Interviewer: The target is an acylphosphatase from Chlorobium: MTRRVHLIVSGRVQSVGFRMFIDRAARELQLSGWVKNLTGGNVEVNAQGAAPMIDELIKRAETGPSKSQVTGISIRELEPDSSLSGFSVIF

The starting design is an 88-residue minibinder: PSRAELLEEAKRFIEAVEGVVPEENLRLAERYLRLMAESGEDYEAFESIVSSMREFVEGYLRGELDEEELESMRYLFEVIAEYAAAAQ

A model of the two together, with the target as the first chain:
């Protein structure tokens, strides 16, 4: 079953390699979507793929890279979007 | 900073990581950044890429990156190289 999620990750999550961490994880999990830094210090993730792989991405985002400190993740379920292809970092 | 200043800074970062980032990725990243500097478009993306490079490379030069961060630095250059290939 395909799921699409929108995540807002809060904490010390910018300038710690978080976007690289998420991009690598999403590609390993064969997810489509993107990750970007938000004004104000949060990280936004839009990810789509097999339901178990979405669950795994969320678990990895809760941990983050070694120098990150995740204090919260807001999760919103979205309708699948057939136009999403591949995963990318938005700079 | 001007696009020319950003490009020169990026070239110094590329030189600094020779030997620890694959050479092909460095050549592709430099080519992409030159094209972005010449285009006059996407300044925000261009500046953001150079800023991302700065954060990793300065830590690398000070010996402050752990293994995970070093791999993340290499990955940043893979991503930039991928974008360079897609832009052709």
């Amino acid at each position: 079953m395909t799921r699409r999620v929108h995540l807002i990750v809060s904490g010390r999550v910018q300038s710690v390699g978080f976007r690289m961490f998420i991009d690598r994880a999403a590609r390993e999990l064969q997810l489509s979507g993107w990750v970007k830094n938000l004004t104000g210090g949060n990280v936004e993730v839009n990810a789509q793929g097999a339901a178990p792989m979405i669950d795994e991405l969320i678990k990895r985002a809760e941990t983050g890279p070694s120098k990150s400190q995740v204090t919260g993740i807001s999760i919103r379920e979205l309708e699948p979007d057939s136009s999403l292809s591949g995963f990318s970092v938005i700079f | 900073p001007s696009r020319a200043e950003l490009l020169e800074e990026a070239k110094r970062f590329i030189e600094a990581v020779e030997g620890v980032v694959p050479e092909e990725n460095l050549r592709l990243a430099e080519r992409y950044l030159r094209l972005m500097a010449e285009s006059g478009e996407d300044y925000e993306a261009f500046e953001s890429i150079v800023s991302s490079m700065r954060e990793f490379v300065e830590g690398y030069l000070r010996g402050e990156l752990d293994e995970e961060e070093l791999e993340s630095m290499r990955y940043l250059f893979e991503v930039i190289a991928e974008y360079a290939a897609a832009a052709q």

Where do they meet?

Designer: The binder's third and fourth helices and their connecting loop cover a target helix bearing Arg19, Met20, Asp23, Arg24 and Arg27. They also reach the target's Ser15, its Pro65–Lys67 loop, and Val89 and Phe91 at its end. All structures and outcomes here come from computation, not experiment.

Interviewer: The binder's Ser52, in helix 3, hydrogen-bonds to the target's Arg19. Is S52R harmful or helpful?

Designer: Very harmful, by prediction, so Ser52 stays. No reliable complex emerges. A long, positive side chain probably crowds and repels Arg19.

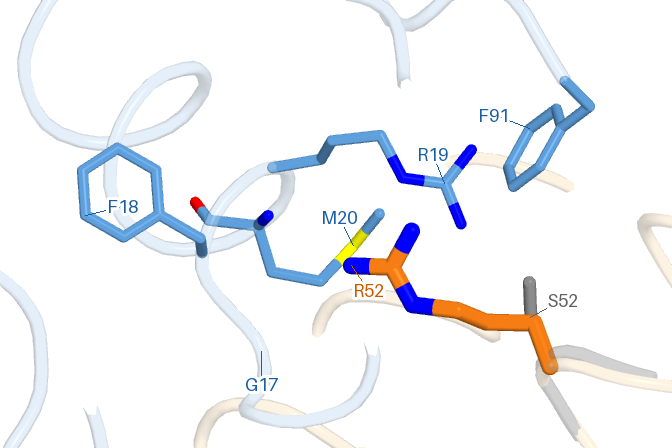
S52R overlaid on the earlier pose near target Arg19 and Met20, with the old side chain gray, the new one orange and target residues blue. Each close-up shows one of several predicted models, with close polar atoms joined by dashes; some don't hold up in repeat predictions, and the text doesn't count them.

Interviewer: Leu76, in binder helix 4, rests against the target's Met20 and Phe91. Tell me if L76F compromises binding.

Designer: It doesn't; predicted binding strengthens, making this the best design so far. Phe76 keeps both partners, and the binder's Ile80 replaces its Val79 against Phe91. The aromatic ring likely fills this hydrophobic space better.

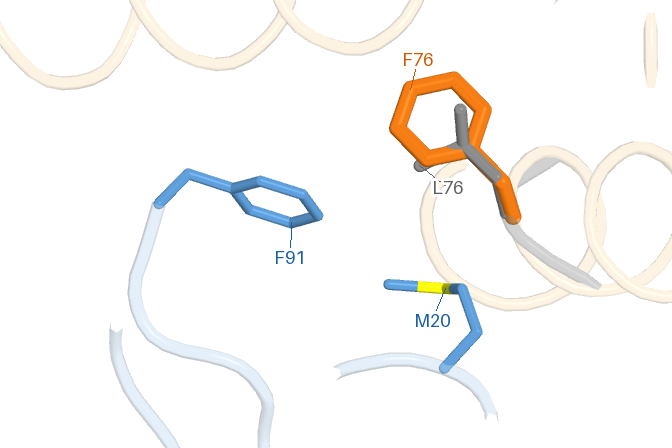
L76F with target Met20 and Phe91.

Interviewer: In binder helix 3, Ser48 touches the target's Phe91, while Glu55 now contacts target Val16 and hydrogen-bonds to its backbone. What's the verdict on S48V with E55W?

Designer: Unfavorable: much weaker predicted binding, so both are dropped. The model finds no convincing arrangement. Tryptophan may be too bulky there, but either substitution could be responsible.

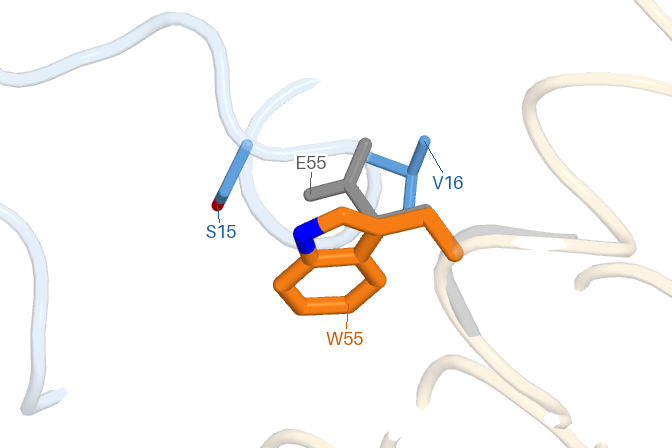
E55W overlaid on the earlier pose beside target Ser15 and Val16.

Interviewer: Take that same Ser48, against target Phe91. Good or bad for binding: S48D alone?

Designer: Good, in the prediction, and it joins Phe76 in the best design so far. Asp48 still touches Phe91 and adds a salt bridge to the target's Arg19, the likely source of the gain. The binder's Ala45 also reaches Phe91.

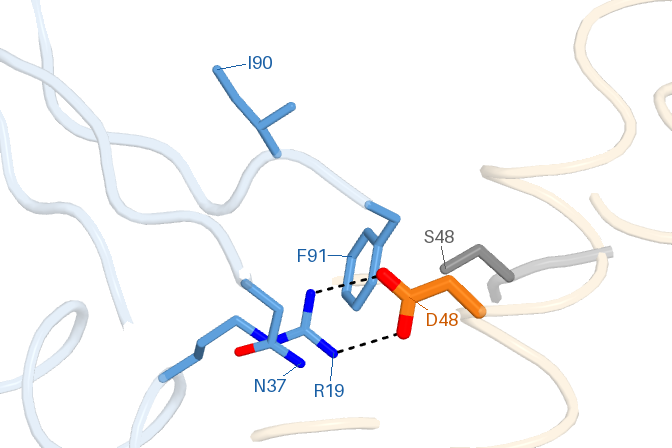
S48D with target Arg19, Asn37, Ile90 and Phe91.

Interviewer: The binder's Phe76 meets target Met20 and Phe91. Is the F76W variant worse than the best design so far?

Designer: Yes, it is predicted to be far worse, so Phe76 remains. Tryptophan keeps Met20 but loses Phe91. The space apparently accepts leucine, prefers phenylalanine and fits a double ring poorly.

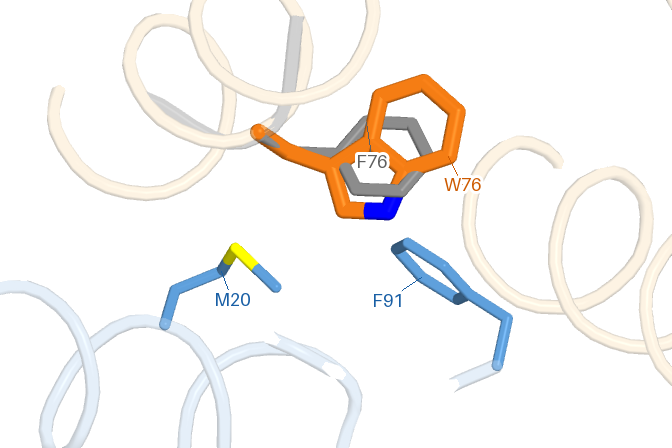
F76W with target Met20 and Phe91.

Interviewer: The binder's Glu55 lies against target Ser15 and bonds to Val16's backbone. Its Ser72, in helix 4, only grazes target Gly17 and Met20. Comment on whether E55D with S72L favors binding.

Designer: The pair favors predicted binding, and both enter the best design so far. Asp55 hydrogen-bonds to Ser15, while Leu72 nestles against the target's Met20 and Phe21. A better polar fit and more buried hydrophobic surface are both plausible, and the credit can't be divided.

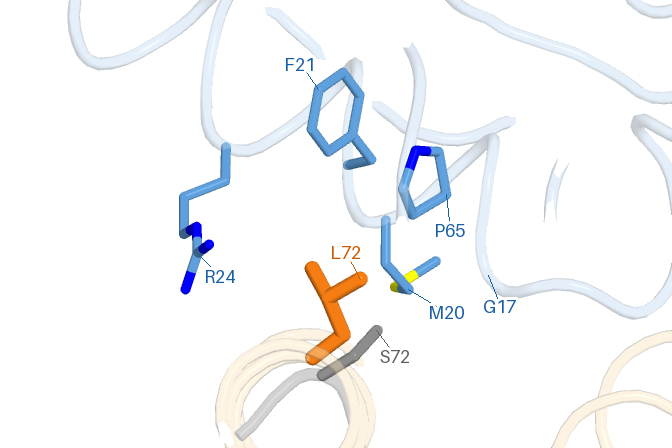
S72L with target Gly17, Met20, Phe21, Arg24 and Pro65.

Interviewer: The binder's Ser52 bonds to target Arg19, and its Glu71, in helix 4, brushes target Arg24. Do S52Y and E71W together harm or help?

Designer: They harm the modelled complex, and neither is kept. Tyr52 lies against target Gly17 and Met20, and Trp71 against Arg24. However, the Arg19 hydrogen bond disappears and the binder's Phe56 loses Met20. Those losses may outweigh the added packing.

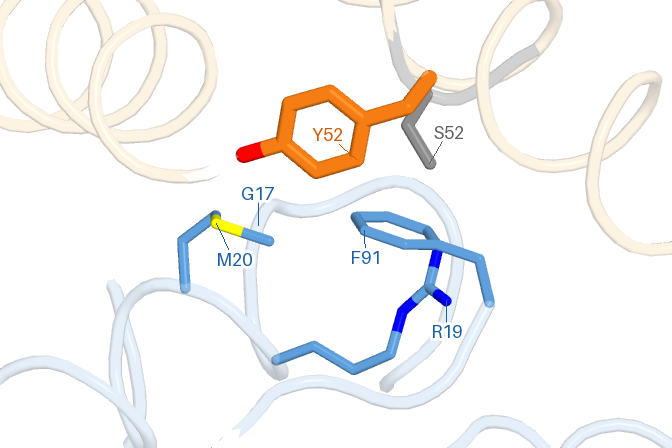
S52Y with target Gly17, Arg19, Met20 and Phe91.

Interviewer: Tyr75, in binder helix 4, covers target Met20, Asp23 and Arg24, and hydrogen-bonds to Asp23 and Arg27. Does Y75F compromise binding?

Designer: No, predicted binding is intact, though without a gain Tyr75 stays. Phenylalanine touches all four residues but makes neither hydrogen bond. Those bonds may do little more than replace bonds to water.

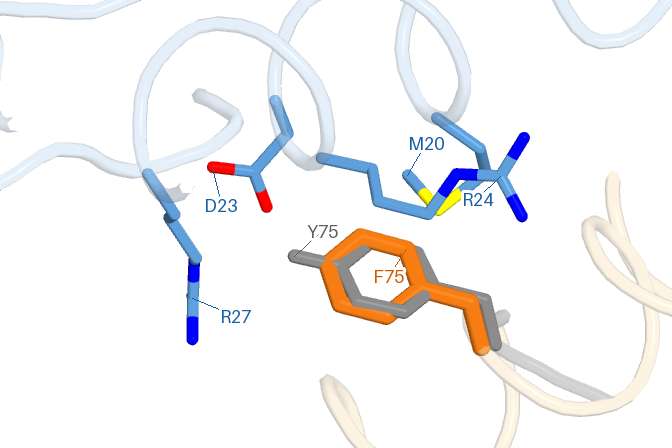
Y75F with target Met20, Asp23, Arg24 and Arg27.

Interviewer: Glu69, in binder helix 4, touches target Ser66 and Lys67, making a salt bridge and a hydrogen bond with the lysine. What's the verdict on E69V?

Designer: Indifferent: no real predicted change, so Glu69 remains. Valine hardly reaches either residue, and the binder's Glu68 loses a bond to Ser66. These polar contacts seem to contribute little, perhaps because water competes for them.

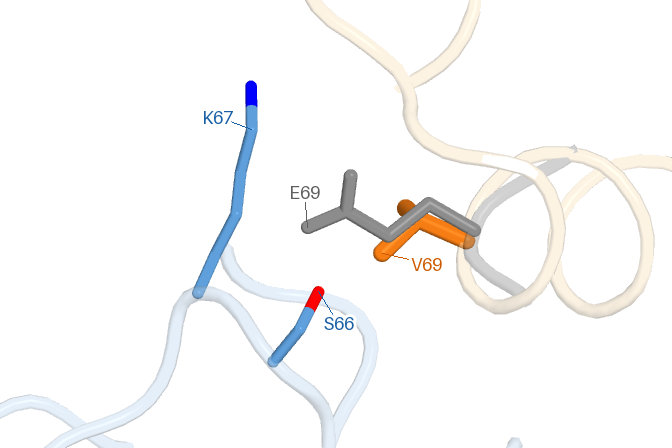
E69V with target Ser66 and Lys67.

Interviewer: Ala45, in binder helix 3, touches the target's Phe91. Is A45Y good or bad?

Designer: Neither, according to the prediction, and alanine stays. Tyrosine touches the same Phe91 and finds no other partner, so its extra bulk probably goes largely unused.

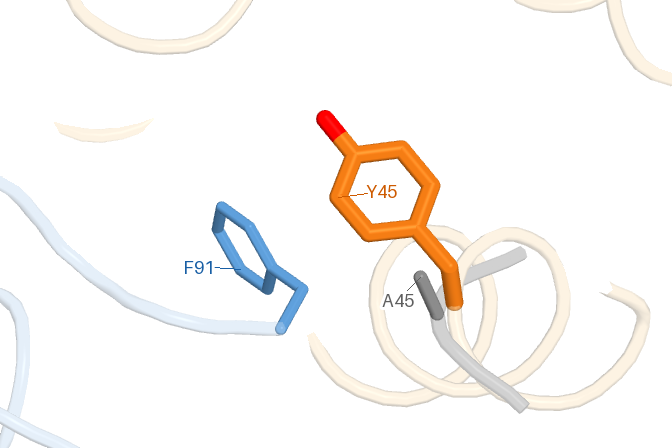
A45Y with target Phe91.

Interviewer: Glu64, in the binder's loop, hydrogen-bonds through its backbone to target Lys67. Is E64Q worse than the best design so far?

Designer: No, they're predicted to be comparable, and Glu64 stays. Glutamine keeps the backbone bond while nearby contacts reshuffle, suggesting the negative charge is dispensable.

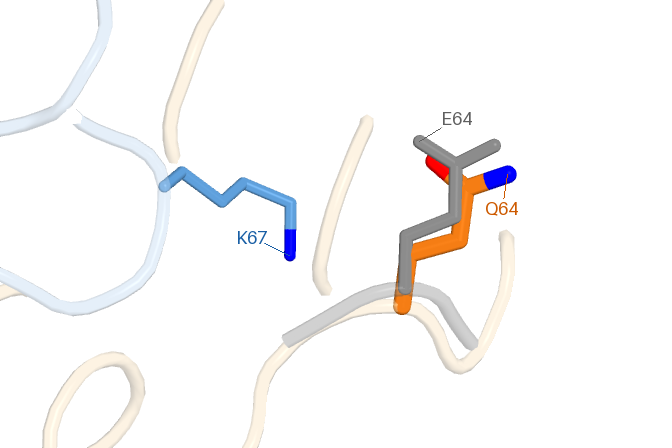
E64Q with target Lys67.

Interviewer: The binder's Asp48 forms a salt bridge with target Arg19 and touches Phe91, while its Ser52 bonds to Arg19 too. Does D48E with S52L favor or disfavor binding?

Designer: It disfavors binding in the model, so both are discarded. Glu48 keeps its partners and adds a hydrogen bond to target Asn37. Leu52 loses the Arg19 bond and makes little contact, and the binder's Phe76 loses Phe91. Leucine seems the likelier cause, though it isn't tested alone.

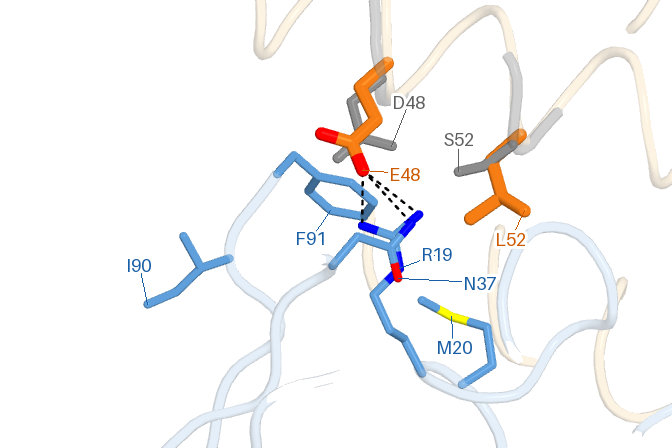
D48E and S52L with target Arg19, Met20, Asn37, Ile90 and Phe91.

Interviewer: The binder's Glu64 has its backbone bond to target Lys67, and its Leu72 sits on target Met20 and Phe21. Are E64Y and L72I together harmful or helpful?

Designer: They are predicted to be very harmful, and neither carries forward. No dependable complex is modelled. Isoleucine branches closer to the backbone and might fit badly, but the tyrosine could equally be responsible.

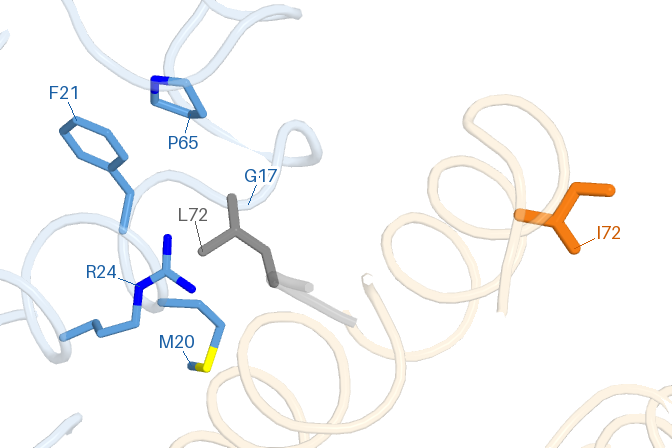
L72I overlaid on the earlier pose near target Met20, Phe21 and Pro65.

Interviewer: The binder's loop residue Asp66 hydrogen-bonds to the target's Ser66. Tell me if D66Q compromises binding.

Designer: No, expected binding is about the same, and Asp66 remains. Glutamine makes no lasting target contact, and the binder's Glu69 loses its salt bridge to Lys67 while gaining a bond to Ser66. This polar network appears adaptable.

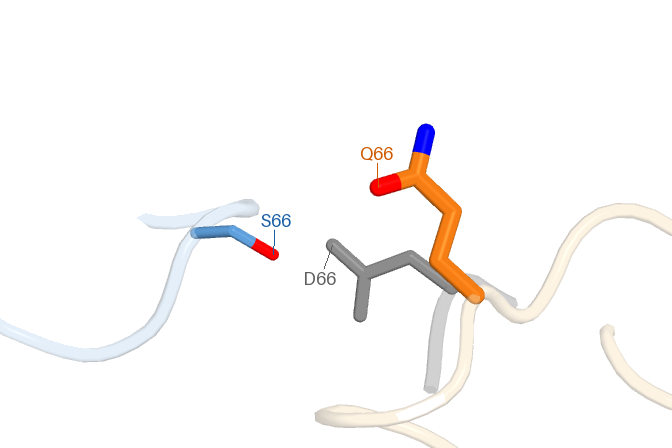
D66Q with target Ser66.

Interviewer: Back to the binder's Tyr75, lying over target Met20 and Arg24 and bonding to Asp23 and Arg27. What's the verdict on Y75I?

Designer: No real change in predicted binding, so tyrosine stays. Isoleucine keeps only Met20 and Arg24, while the binder's Glu68 gains a salt bridge to Arg24 and contact with target Phe21, which may compensate. Hydrophobic cover here seems enough, even without a ring.

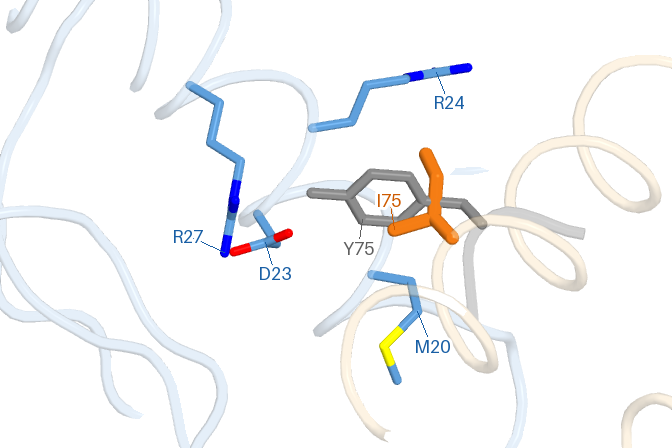
Y75I with target Met20, Asp23, Arg24 and Arg27.

Interviewer: Again, the binder's Ser52 bonds to target Arg19. Good or bad: S52H?

Designer: Bad for predicted binding, so serine remains. Histidine touches target Met20 but loses the Arg19 bond. Every candidate with a larger residue here fares worse, suggesting the position needs a small hydrogen-bonding group.

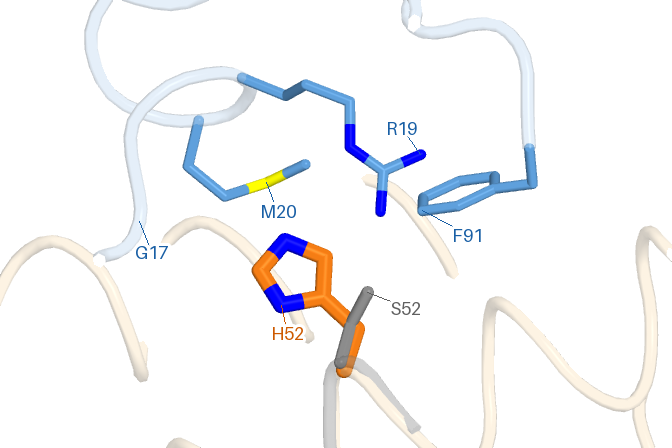
S52H with target Gly17, Arg19, Met20 and Phe91.

Interviewer: The binder's Glu64 bonds through its backbone to target Lys67, and its Val79, in helix 4, skims target Met20, Asp23 and Phe91. Is E64A with V79A worse than the best design so far?

Designer: Yes, far worse by prediction, and both are dropped. Ala64 keeps the backbone bond, and Ala79 only grazes Met20. Some bonds to the target's Ser66 and Lys67 vanish, but they also vanish in neutral candidates, so the contacts don't explain a drop this large.

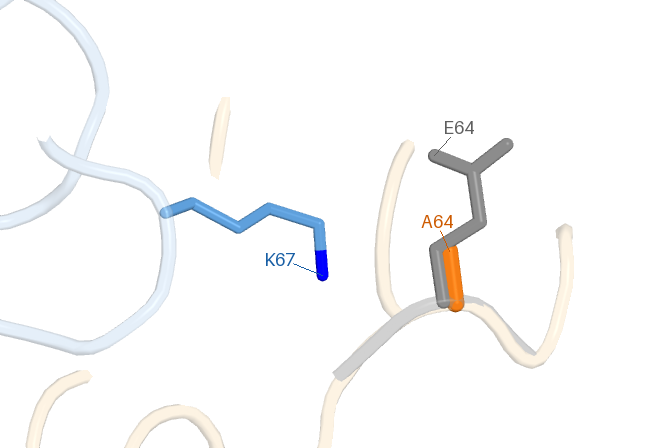
E64A with target Lys67.

Interviewer: Which design is best overall?

Designer: The one carrying S48D, E55D, S72L and L76F, which has a confidently modelled interface and is predicted to bind far better than the start: PSRAELLEEAKRFIEAVEGVVPEENLRLAERYLRLMAESGEDYEAFEDIVSSMRDFVEGYLRGELDEEELELMRYFFEVIAEYAAAAQ

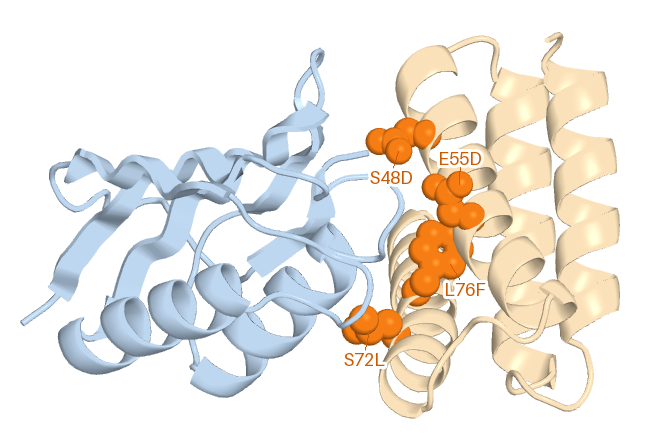
The final complex, with the target pale blue, the binder pale orange and side chains that differ from the start as orange spheres.

Interviewer: What does this target want from a binder?

Designer: The predictions favor well-fitted hydrophobic side chains over the target's Met20, Phe21 and Phe91. Phenylalanine at binder position 76 links Met20 and Phe91, alongside Ile49, Phe56, Ile80 and Tyr83. Beside this patch, they favor aspartate at 48 and serine at 52, both engaging target Arg19. Leucine at 72 and aspartate at 55, facing target Ser15, are supported as a pair.

Binder position 75 accepts tyrosine, phenylalanine or isoleucine, and single substitutions at 45, 64, 66 and 69 make little predicted difference. The predictions argue against tryptophan at 76, bulky or positive residues at 52, and the pairs S48V with E55W, E64Y with L72I, and E64A with V79A.